Mutations in an antibody Fv designed against an Asp23/Gls24 family protein

The target was an Asp23/Gls24 family envelope stress response protein from Eubacteriales.

Target sequence: MDVSAQSKSGRLNISEAVIGRIAQLVVRDVEGVYSMAPSPSRMRDIVLRSQRNRSILTRMNAGVAELDIYVKIKQGYRIKTVAEEIQNYVKEAVQNMTSIAVSKVNVYVQDVCVGKE

Starting Fv, with the heavy chain (HC) and light chain (LC) each numbered sequentially: VH: QVQLVQSGGGVVQPRRSLRLSCAASGFTFDDIQDHWVRQAPGKGLEWVAVIIDLIDMEYYADSVKGRFTVSRDNSKNTLYLQMNSLRAEDTSVYYCARSVYSDDGGSDEGDGFSTWGQGTLVTVSS VL: QPVLTQPPSASGSPGQRVTISCSGSSSNFRYAKVNWYQQLPGTAPKLLIYSSDERASGVPDRFSGSKSGTSASLAISGLQSEDEAVYYCAARNFSRHFQRVFGGGTKLTVL

Predicted complex (target, then binder):
Amino acid sequence: MDVSAQSKSGRLNISEAVIGRIAQLVVRDVEGVYSMAPSPSRMRDIVLRSQRNRSILTRMNAGVAELDIYVKIKQGYRIKTVAEEIQNYVKEAVQNMTSIAVSKVNVYVQDVCVGKE
Amino acid sequence: QVQLVQSGGGVVQPRRSLRLSCAASGFTFDDIQDHWVRQAPGKGLEWVAVIIDLIDMEYYADSVKGRFTVSRDNSKNTLYLQMNSLRAEDTSVYYCARSVYSDDGGSDEGDGFSTWGQGTLVTVSS
Amino acid sequence: QPVLTQPPSASGSPGQRVTISCSGSSSNFRYAKVNWYQQLPGTAPKLLIYSSDERASGVPDRFSGSKSGTSASLAISGLQSEDEAVYYCAARNFSRHFQRVFGGGTKLTVL
């Protein structure tokens, strides 16, 4: 399957923001994920009065992406297994949809939550 | 409160074209994904296509790829499905359906299609 | 291509509990969230359950979802005549991202 954008306008330039948004959409669909979680605040964010708490941080290095993903996991799931599924699915999705290589996907489990059921 | 109101169906001959419309009423700040889902008479649901605002991308089922094009006109808040080279097997009720993403930590209804249009019948018949 | 398998029919009497299964053909289904839709005769589908076990807005407590491994279930307790409908499970296709796969549907008859 062609993972490039299906736009009629031709090739797309893929930004760090688009990579992060693809990752968000994929992570939410992984069973055992309760929700996304905010990344820890940084002193720079506080000084600049930033109110944005991103759950996915994307870094580009020589055209290769690295991602940090912050999540909450449902109680009753094996955290290591869920984290590995997140890593695999995000890497596969970003590479297939954008053709941008992903060298690293770090998963940070910020909490284990009891589900609403 | 968003509603999806569909139009544009009808009877059409094979190899002809038809455009379906799905007008959204109401307002949302959330990022949206709009889908087309079809149902042949007496049969189950079949996913057809999606347009995803967050990443400005469109995806299609293999059965319609190359013949159907999904698009959106944001000034009219209207989703379209352009169906070319129609075949008898494209005869179905076509639904538009919407899923939304909220930035507030996942308080939406996940990837579920929380809003559906009423359906529009397309009959491809000689 | 992933396939979601549902029984073609199910039945129950008013007040009883009925379950409808949904099985995935791929091991990736183990970690896929499952949605459930109700389609009353002559109407558009309606979201019942999202994320495998969360009730959509306005859905009564007697509807519940669960998932274990490659198998998901919709349970309807306190069965009522208006529950007579076709029920579809759905999941995202991890091999072709953002595509959706629907089960074949289960026609529930209330006796």
């Amino acid at each position: 399957m062609d993972v490039s954008a299906q736009s009629k306008s031709g090739r797309l330039n893929i930004s760090e923001a688009v990579i992060g948004r693809i990752a968000q959409l994929v992570v939410r669909d992984v069973e055992g994920v309760y929700s996304m979680a905010p990344s820890p605040s940084r002193m720079r964010d506080i000084v600049l009065r930033s109110q944005r708490n991103r759950s996915i941080l994307t870094r580009m290095n020589a055209g290769v992406a690295e991602l940090d993903i912050y999540v909450k996991i449902k109680q009753g799931y094996r955290i290591k297994t869920v984290a590995e599924e997140i890593q695999n699915y995000v890497k596969e999705a970003v590479q297939n949809m954008t053709s941008i290589a992903v060298s690293k996907v770090n998963v940070y489990v910020q909490d284990v939550c009891v589900g609403k059921e | 409160q968003v509603q999806l109101v569909q139009s544009g169906g009808g009877v059409v001959q094979p190899r002809r074209s038809l455009r379906l419309s799905c007008a959204a009423s109401g307002f949302t700040f959330d990022d949206i994904q709009d889908h087309w889902v079809r149902q042949a008479p007496g049969k189950g649901l079949e996913w057809v296509a999606v347009i995803i605002d967050l990443i400005d991308m469109e995806y299609y089922a293999d059965s319609v790829k190359g013949r159907f094009t999904v698009s959106r006109d944001n000034s009219k808040n209207t989703l379209y499905l352009q169906m070319n080279s129609l075949r008898a097997e494209d005869t179905s009720v076509y639904y538009c359906a919407r899923s939304v993403y909220s930035d507030d930590g996942g308080s939406d209804e996940g990837d579920g299609f929380s809003t559906w249009g009423q359906g529009t019948l397309v009959t491809v018949s000689s | 291509q992933p396939v979601l398998t549902q029984p073609p029919s199910a039945s129950g009497s008013p007040g009883q509990r009925v379950t409808i299964s949904c099985s995935g053909s791929s091991s990736n289904f183990r970690y896929a969230k499952v949605n459930w839709y109700q389609q009353l005769p002559g109407t558009a589908p309606k979201l019942l359950i999202y994320s495998s076990d969360e009730r959509a807005s306005g859905v009564p407590d007697r509807f519940s979802g669960s998932k274990s491994g490659t198998s998901a279930s919709l349970a309807i307790s306190g069965l009522q005549s208006e529950d007579e409908a076709v029920y579809y499970c759905a999941a995202r296709n991890f091999s072709r991202h953002f595509q959706r796969v629907f089960g074949g549907g289960t026609k529930l008859t209330v006796l």

All structures were computer models, and all effects on binding were predicted from them rather than measured.

Step 1 changed S to R at LC position 95, in CDR-L3, where the serine had no steady contact with the target. Predicted affinity decreased. The mutant could not be placed reliably on the target, and the contacts offered no explanation.

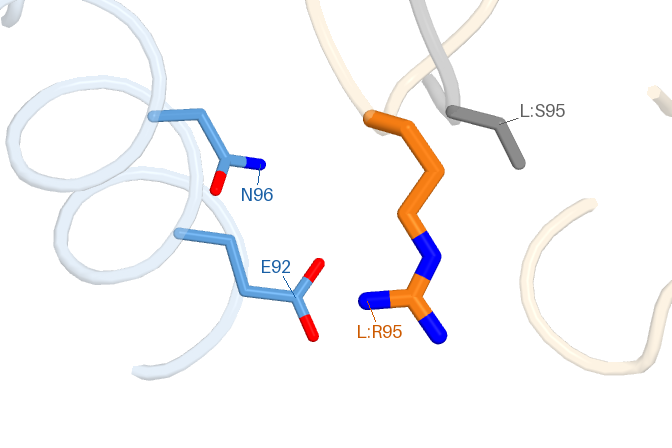
LC S to R at position 95 beside target E92 and N96, with the old side chain gray, the new one orange and target residues blue. These views use one predicted model apiece and draw its polar contacts as dashes; the text follows the consensus of the predictions, so the two can differ.

Step 2 combined E to L at HC position 58, K to R at LC position 33 and F to Y at LC position 94. HC E58 in CDR-H2 had grazed target Q6, and LC F94 in CDR-L3 had rested against target Y89. LC K33 in CDR-L1 had lain along target R28 through E31, hydrogen bonding to the backbone of R28, D29 and V33. The calculation disfavored the combination and gave no dependable complex. Disturbing the well-connected lysine was a plausible cause, but no mutation was isolated.

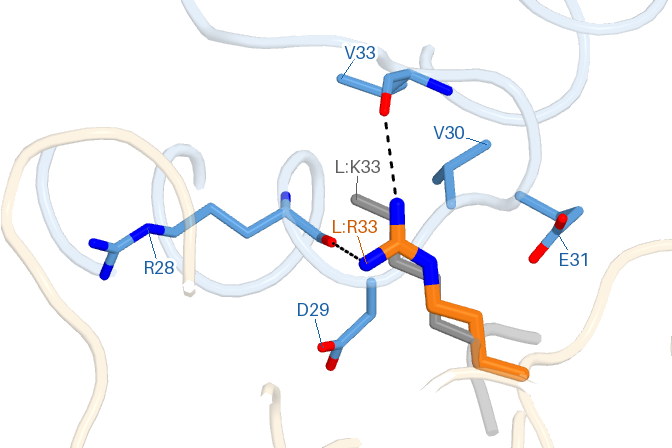
LC K to R at position 33, with target R28, D29, V30, E31 and V33.

Step 3 changed F to V at LC position 94, replacing the ring that met target Y89. This was disfavored by the calculation. No clear binding mode emerged, perhaps because valine was too short to reach the tyrosine.

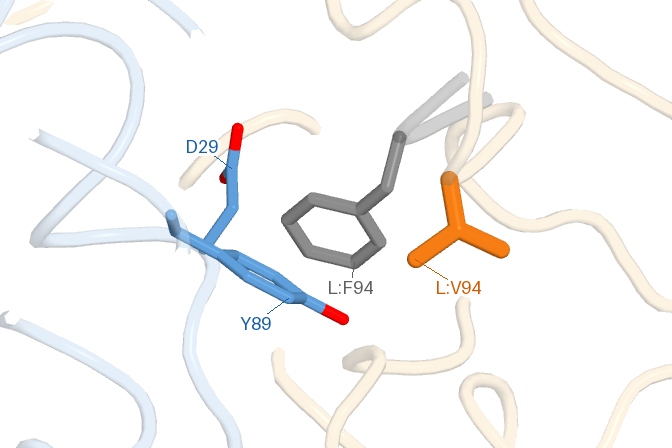
LC F to V at position 94, with target D29 and Y89.

Step 4 joined Y to F at HC position 101 and D to E at HC position 108, both in CDR-H3, with F to L at LC position 94. HC Y101 had hydrogen bonded to target Q24 and leaned on R28, HC D108 had formed a salt bridge with target R28, and LC F94 had touched target Y89. Predicted affinity fell. The modelled complex was uncertain, and the loss could not be assigned to one mutation.

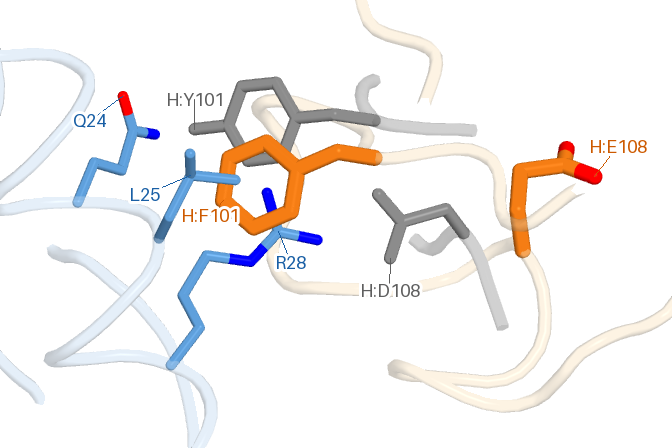
HC Y to F at position 101 and D to E at position 108, with target Q24, L25 and R28.

In step 5, L to F at HC position 54 altered a CDR-H2 residue lying against target R21 and L25. The calculation disfavored it. There was no trustworthy structure to inspect, but the larger, rigid ring may have fitted poorly against this helix.

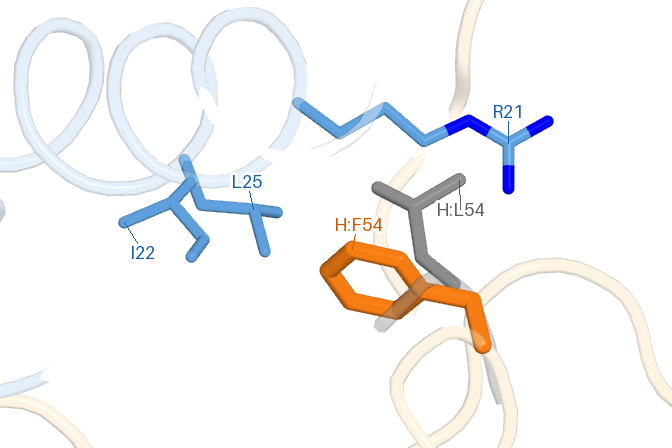
HC L to F at position 54, with target R21, I22 and L25.

Step 6 changed N to H at LC position 28, a CDR-L1 site without a lasting target contact. Predicted affinity was essentially unchanged, and the mutation was not kept. Histidine likewise failed to engage the target.

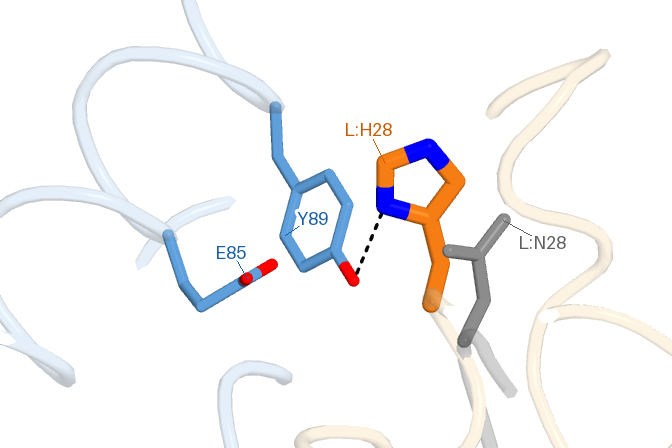
LC N to H at position 28, with target E85 and Y89.

Step 7 changed Y to T at HC position 101, removing the side chain that contacted target Q24 and R28. Predicted affinity decreased, and the binding orientation was unresolved. Threonine has a hydroxyl but probably lacked the reach to use it as tyrosine had.

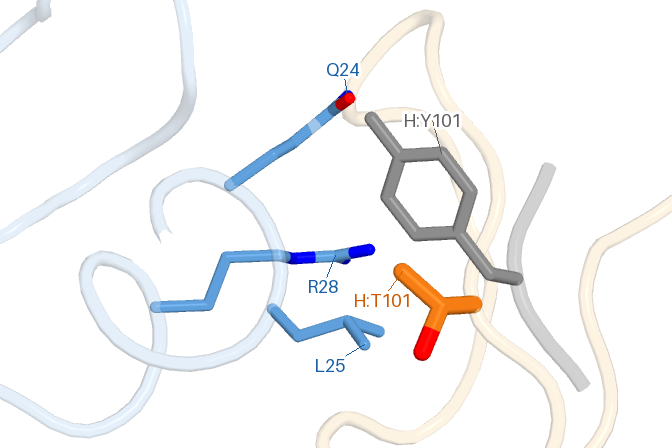
HC Y to T at position 101, with target Q24, L25 and R28.

Step 8 made Y to F at HC position 101 alone, keeping the ring that had touched target R28 but not the hydroxyl. This too was disfavored by the calculation, with no reliable placement. Together with step 7, it suggested that the starting interface needed both the ring and the hydrogen bond to target Q24. The starting sequence remained the best design so far.

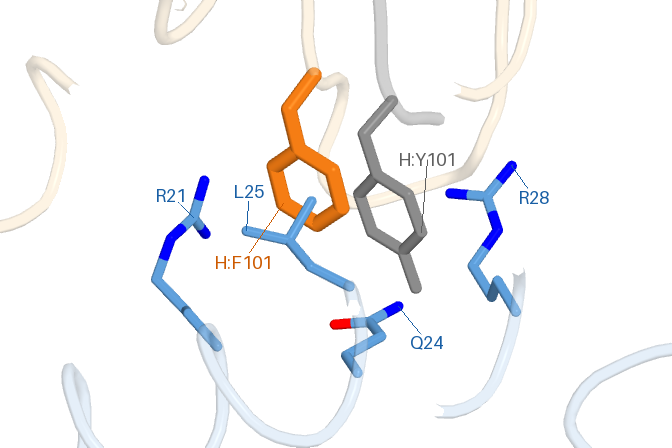
HC Y to F at position 101, with target R21, Q24, L25 and R28.

Step 9 changed D to Q at HC position 108, neutralizing the salt bridge partner of target R28. Predicted affinity increased greatly, and this became the best design so far. The glutamine held no steady contact, but the Fv shifted. HC I52 now met target L25, LC Y31 met target Y89, and LC R92 hydrogen bonded to the target L25 backbone. HC D111 also lost its close approach to the like-charged target D29. The gain probably came from this resettling and reduced repulsion.

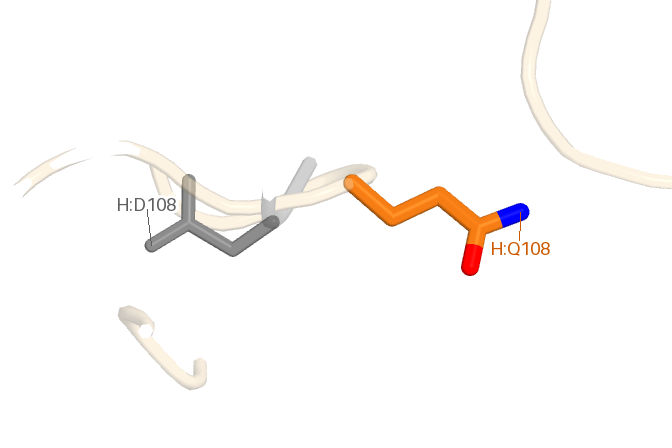
HC D to Q at position 108, with the old binder overlaid on the new pose and no target residue near enough to draw.

Step 10 made three LC mutations: N to S at position 28, S to A at position 52 and R to T at position 92. LC N28 had brushed target Y89, and LC S52 in CDR-L2 had hydrogen bonded to target E31. LC R92 in CDR-L3 had bonded to the target L25 backbone and formed a salt bridge with D29. The calculation disfavored the set. LC S28 still brushed target Y89, LC A52 only grazed target E31, and LC T92 hydrogen bonded to target D29. Diminished polar contacts at either of the latter two sites could have been responsible.

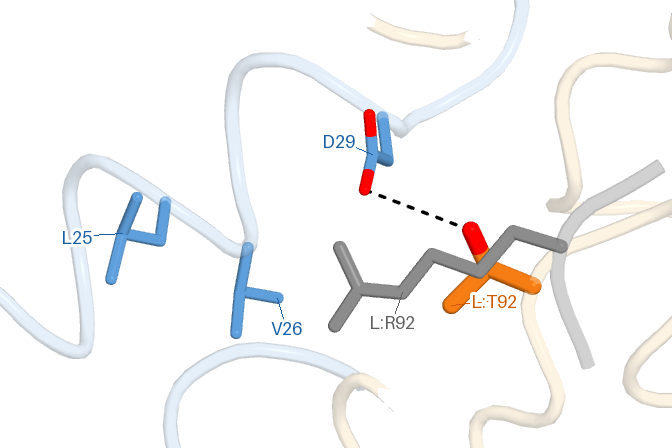
LC R to T at position 92, with target L25, V26 and D29.

Step 11 isolated S to A at LC position 52, deleting the hydroxyl that bonded to target E31. Predicted affinity dropped sharply. Alanine made no stable contact, the links from LC Y31 to target Y89 and from LC R92 to the target L25 backbone disappeared, and HC D111 again approached target D29. The serine apparently helped hold the arrangement reached in step 9.

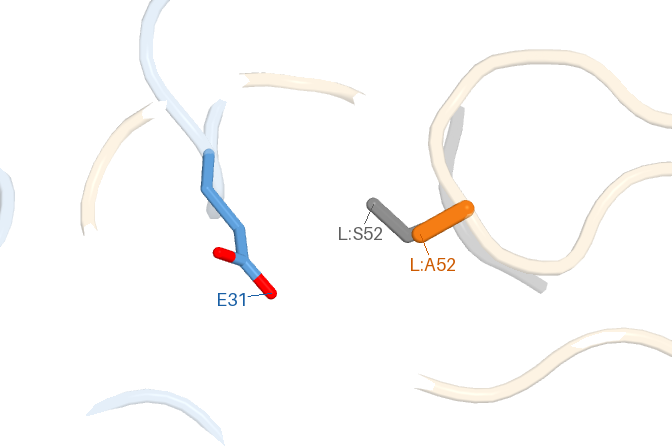
LC S to A at position 52, with target E31.

Step 12 changed H to N at LC position 97, a CDR-L3 residue that by then only skimmed target M97. The mutation was favored by the calculation and carried forward. Asparagine touched M97 just as lightly, but HC L54 gained a backbone hydrogen bond to target R21, and LC N28 and K33 gained packing against target Y89 and R28, respectively. The benefit therefore seemed indirect.

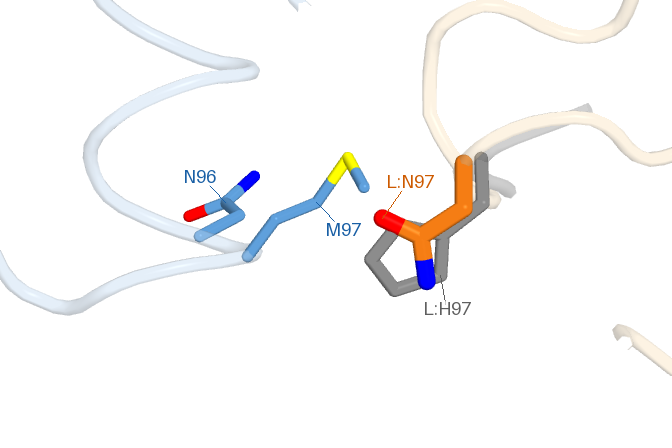
LC H to N at position 97, with target N96 and M97.

In step 13, F to L at LC position 98 replaced a CDR-L3 ring seated against target L25 and M97. The calculation strongly disfavored it. Leucine kept both contacts, and HC Y59 gained one with target M97. However, LC R92 lost its hold on target V26 and the L25 backbone, and LC K67 left target E31. The smaller side chain may have unsettled its neighbors in this background.

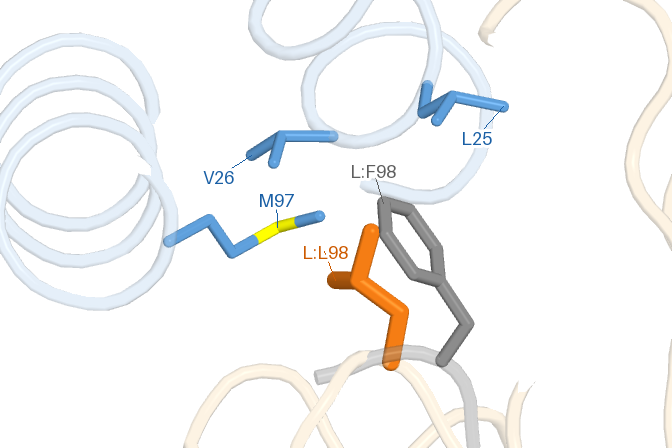
LC F to L at position 98, with target L25, V26 and M97.

Step 14 changed Q to I at HC position 33, in CDR-H1, where glutamine had marginal contact with target L25. Predicted affinity stayed about level, so the step 12 sequence remained the best design so far. Isoleucine packed against L25, while HC I55 moved from target L25 to V18 and I22. HC D31 switched its salt bridge from target R28 to R21, and HC L54 lost its hydrogen bond to target R21. Gains and losses presumably cancelled.

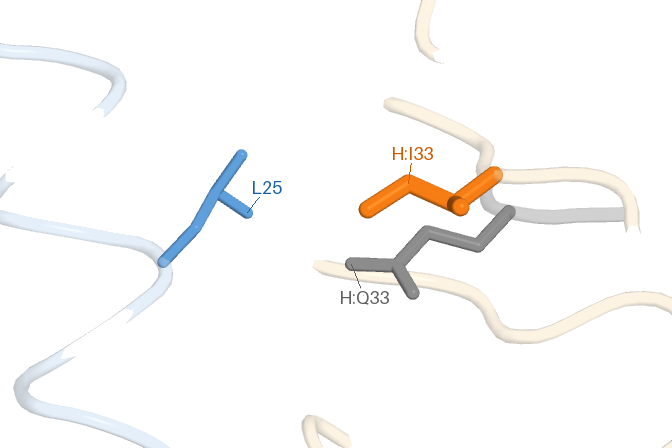
HC Q to I at position 33, with target L25.

Step 15 combined Q to P at HC position 108, R to V at LC position 92 and F to L at LC position 98. HC Q108 had lacked a steady partner, LC R92 had engaged target L25, V26 and D29, and LC F98 had covered target L25 and M97. Predicted affinity increased, and all three were kept. HC P108 had no steady contact, LC V92 rested on target D29, and LC L98 reached target V26 as well as L25 and M97. HC I55 moved from target L25 to V18 and I22, and HC Y59 met target M97. Polar links from HC D31 to target R28 and from HC Y101 to target D29 were lost. Leucine may have fitted better than in step 13 once the arginine had vacated target V26, although no mutation could be credited individually.

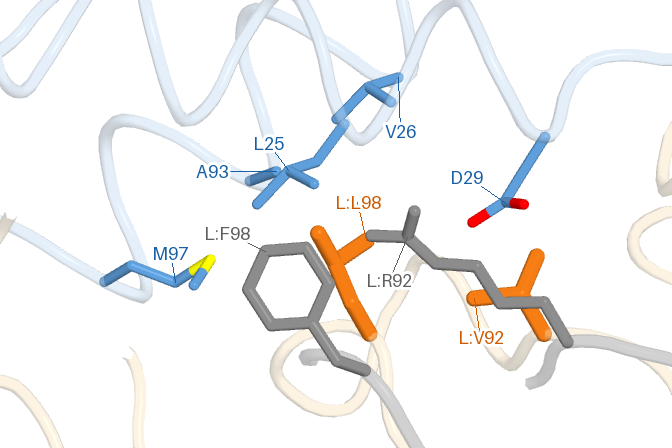
LC F to L at position 98 and R to V at position 92, with target L25, V26, D29, A93 and M97.

The step 15 design was the best overall, with a confidently modelled interface and a predicted affinity far above that of the start. It carried HC P108 and LC V92, N97 and L98.

Final sequence: VH: QVQLVQSGGGVVQPRRSLRLSCAASGFTFDDIQDHWVRQAPGKGLEWVAVIIDLIDMEYYADSVKGRFTVSRDNSKNTLYLQMNSLRAEDTSVYYCARSVYSDDGGSPEGDGFSTWGQGTLVTVSS VL: QPVLTQPPSASGSPGQRVTISCSGSSSNFRYAKVNWYQQLPGTAPKLLIYSSDERASGVPDRFSGSKSGTSASLAISGLQSEDEAVYYCAAVNFSRNLQRVFGGGTKLTVL

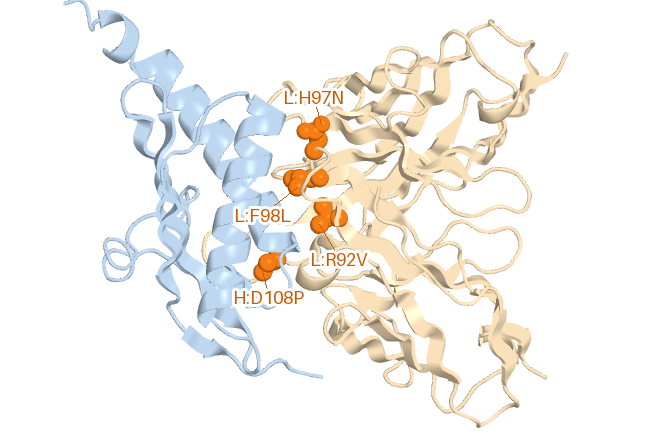
The final complex, with the target pale blue, the binder pale orange and side chains that differ from the start as orange spheres.

Overall, the predictions favored nonpolar cover for the target's helices: HC L54 and I55 against target V18, R21 and I22, LC L98 and HC Y59 around target L25, V26 and M97, and aromatic LC F94 and Y31 against target Y89. Beside the helices, the favored design used polar partners, with LC K33 bonding to the target backbone, the LC S52 hydroxyl to target E31, and acidic LC D53 to target K74. Tyrosine was preferred at HC position 101, against target R28, as were an uncharged residue at HC position 108 and asparagine over histidine at LC position 97. The predictions argued against alanine at LC position 52, valine at LC position 94, arginine at LC position 95, phenylalanine at HC position 54 and, by inference, an acidic group near target D29. Leucine at LC position 98 was favored only in company with LC V92 and HC P108.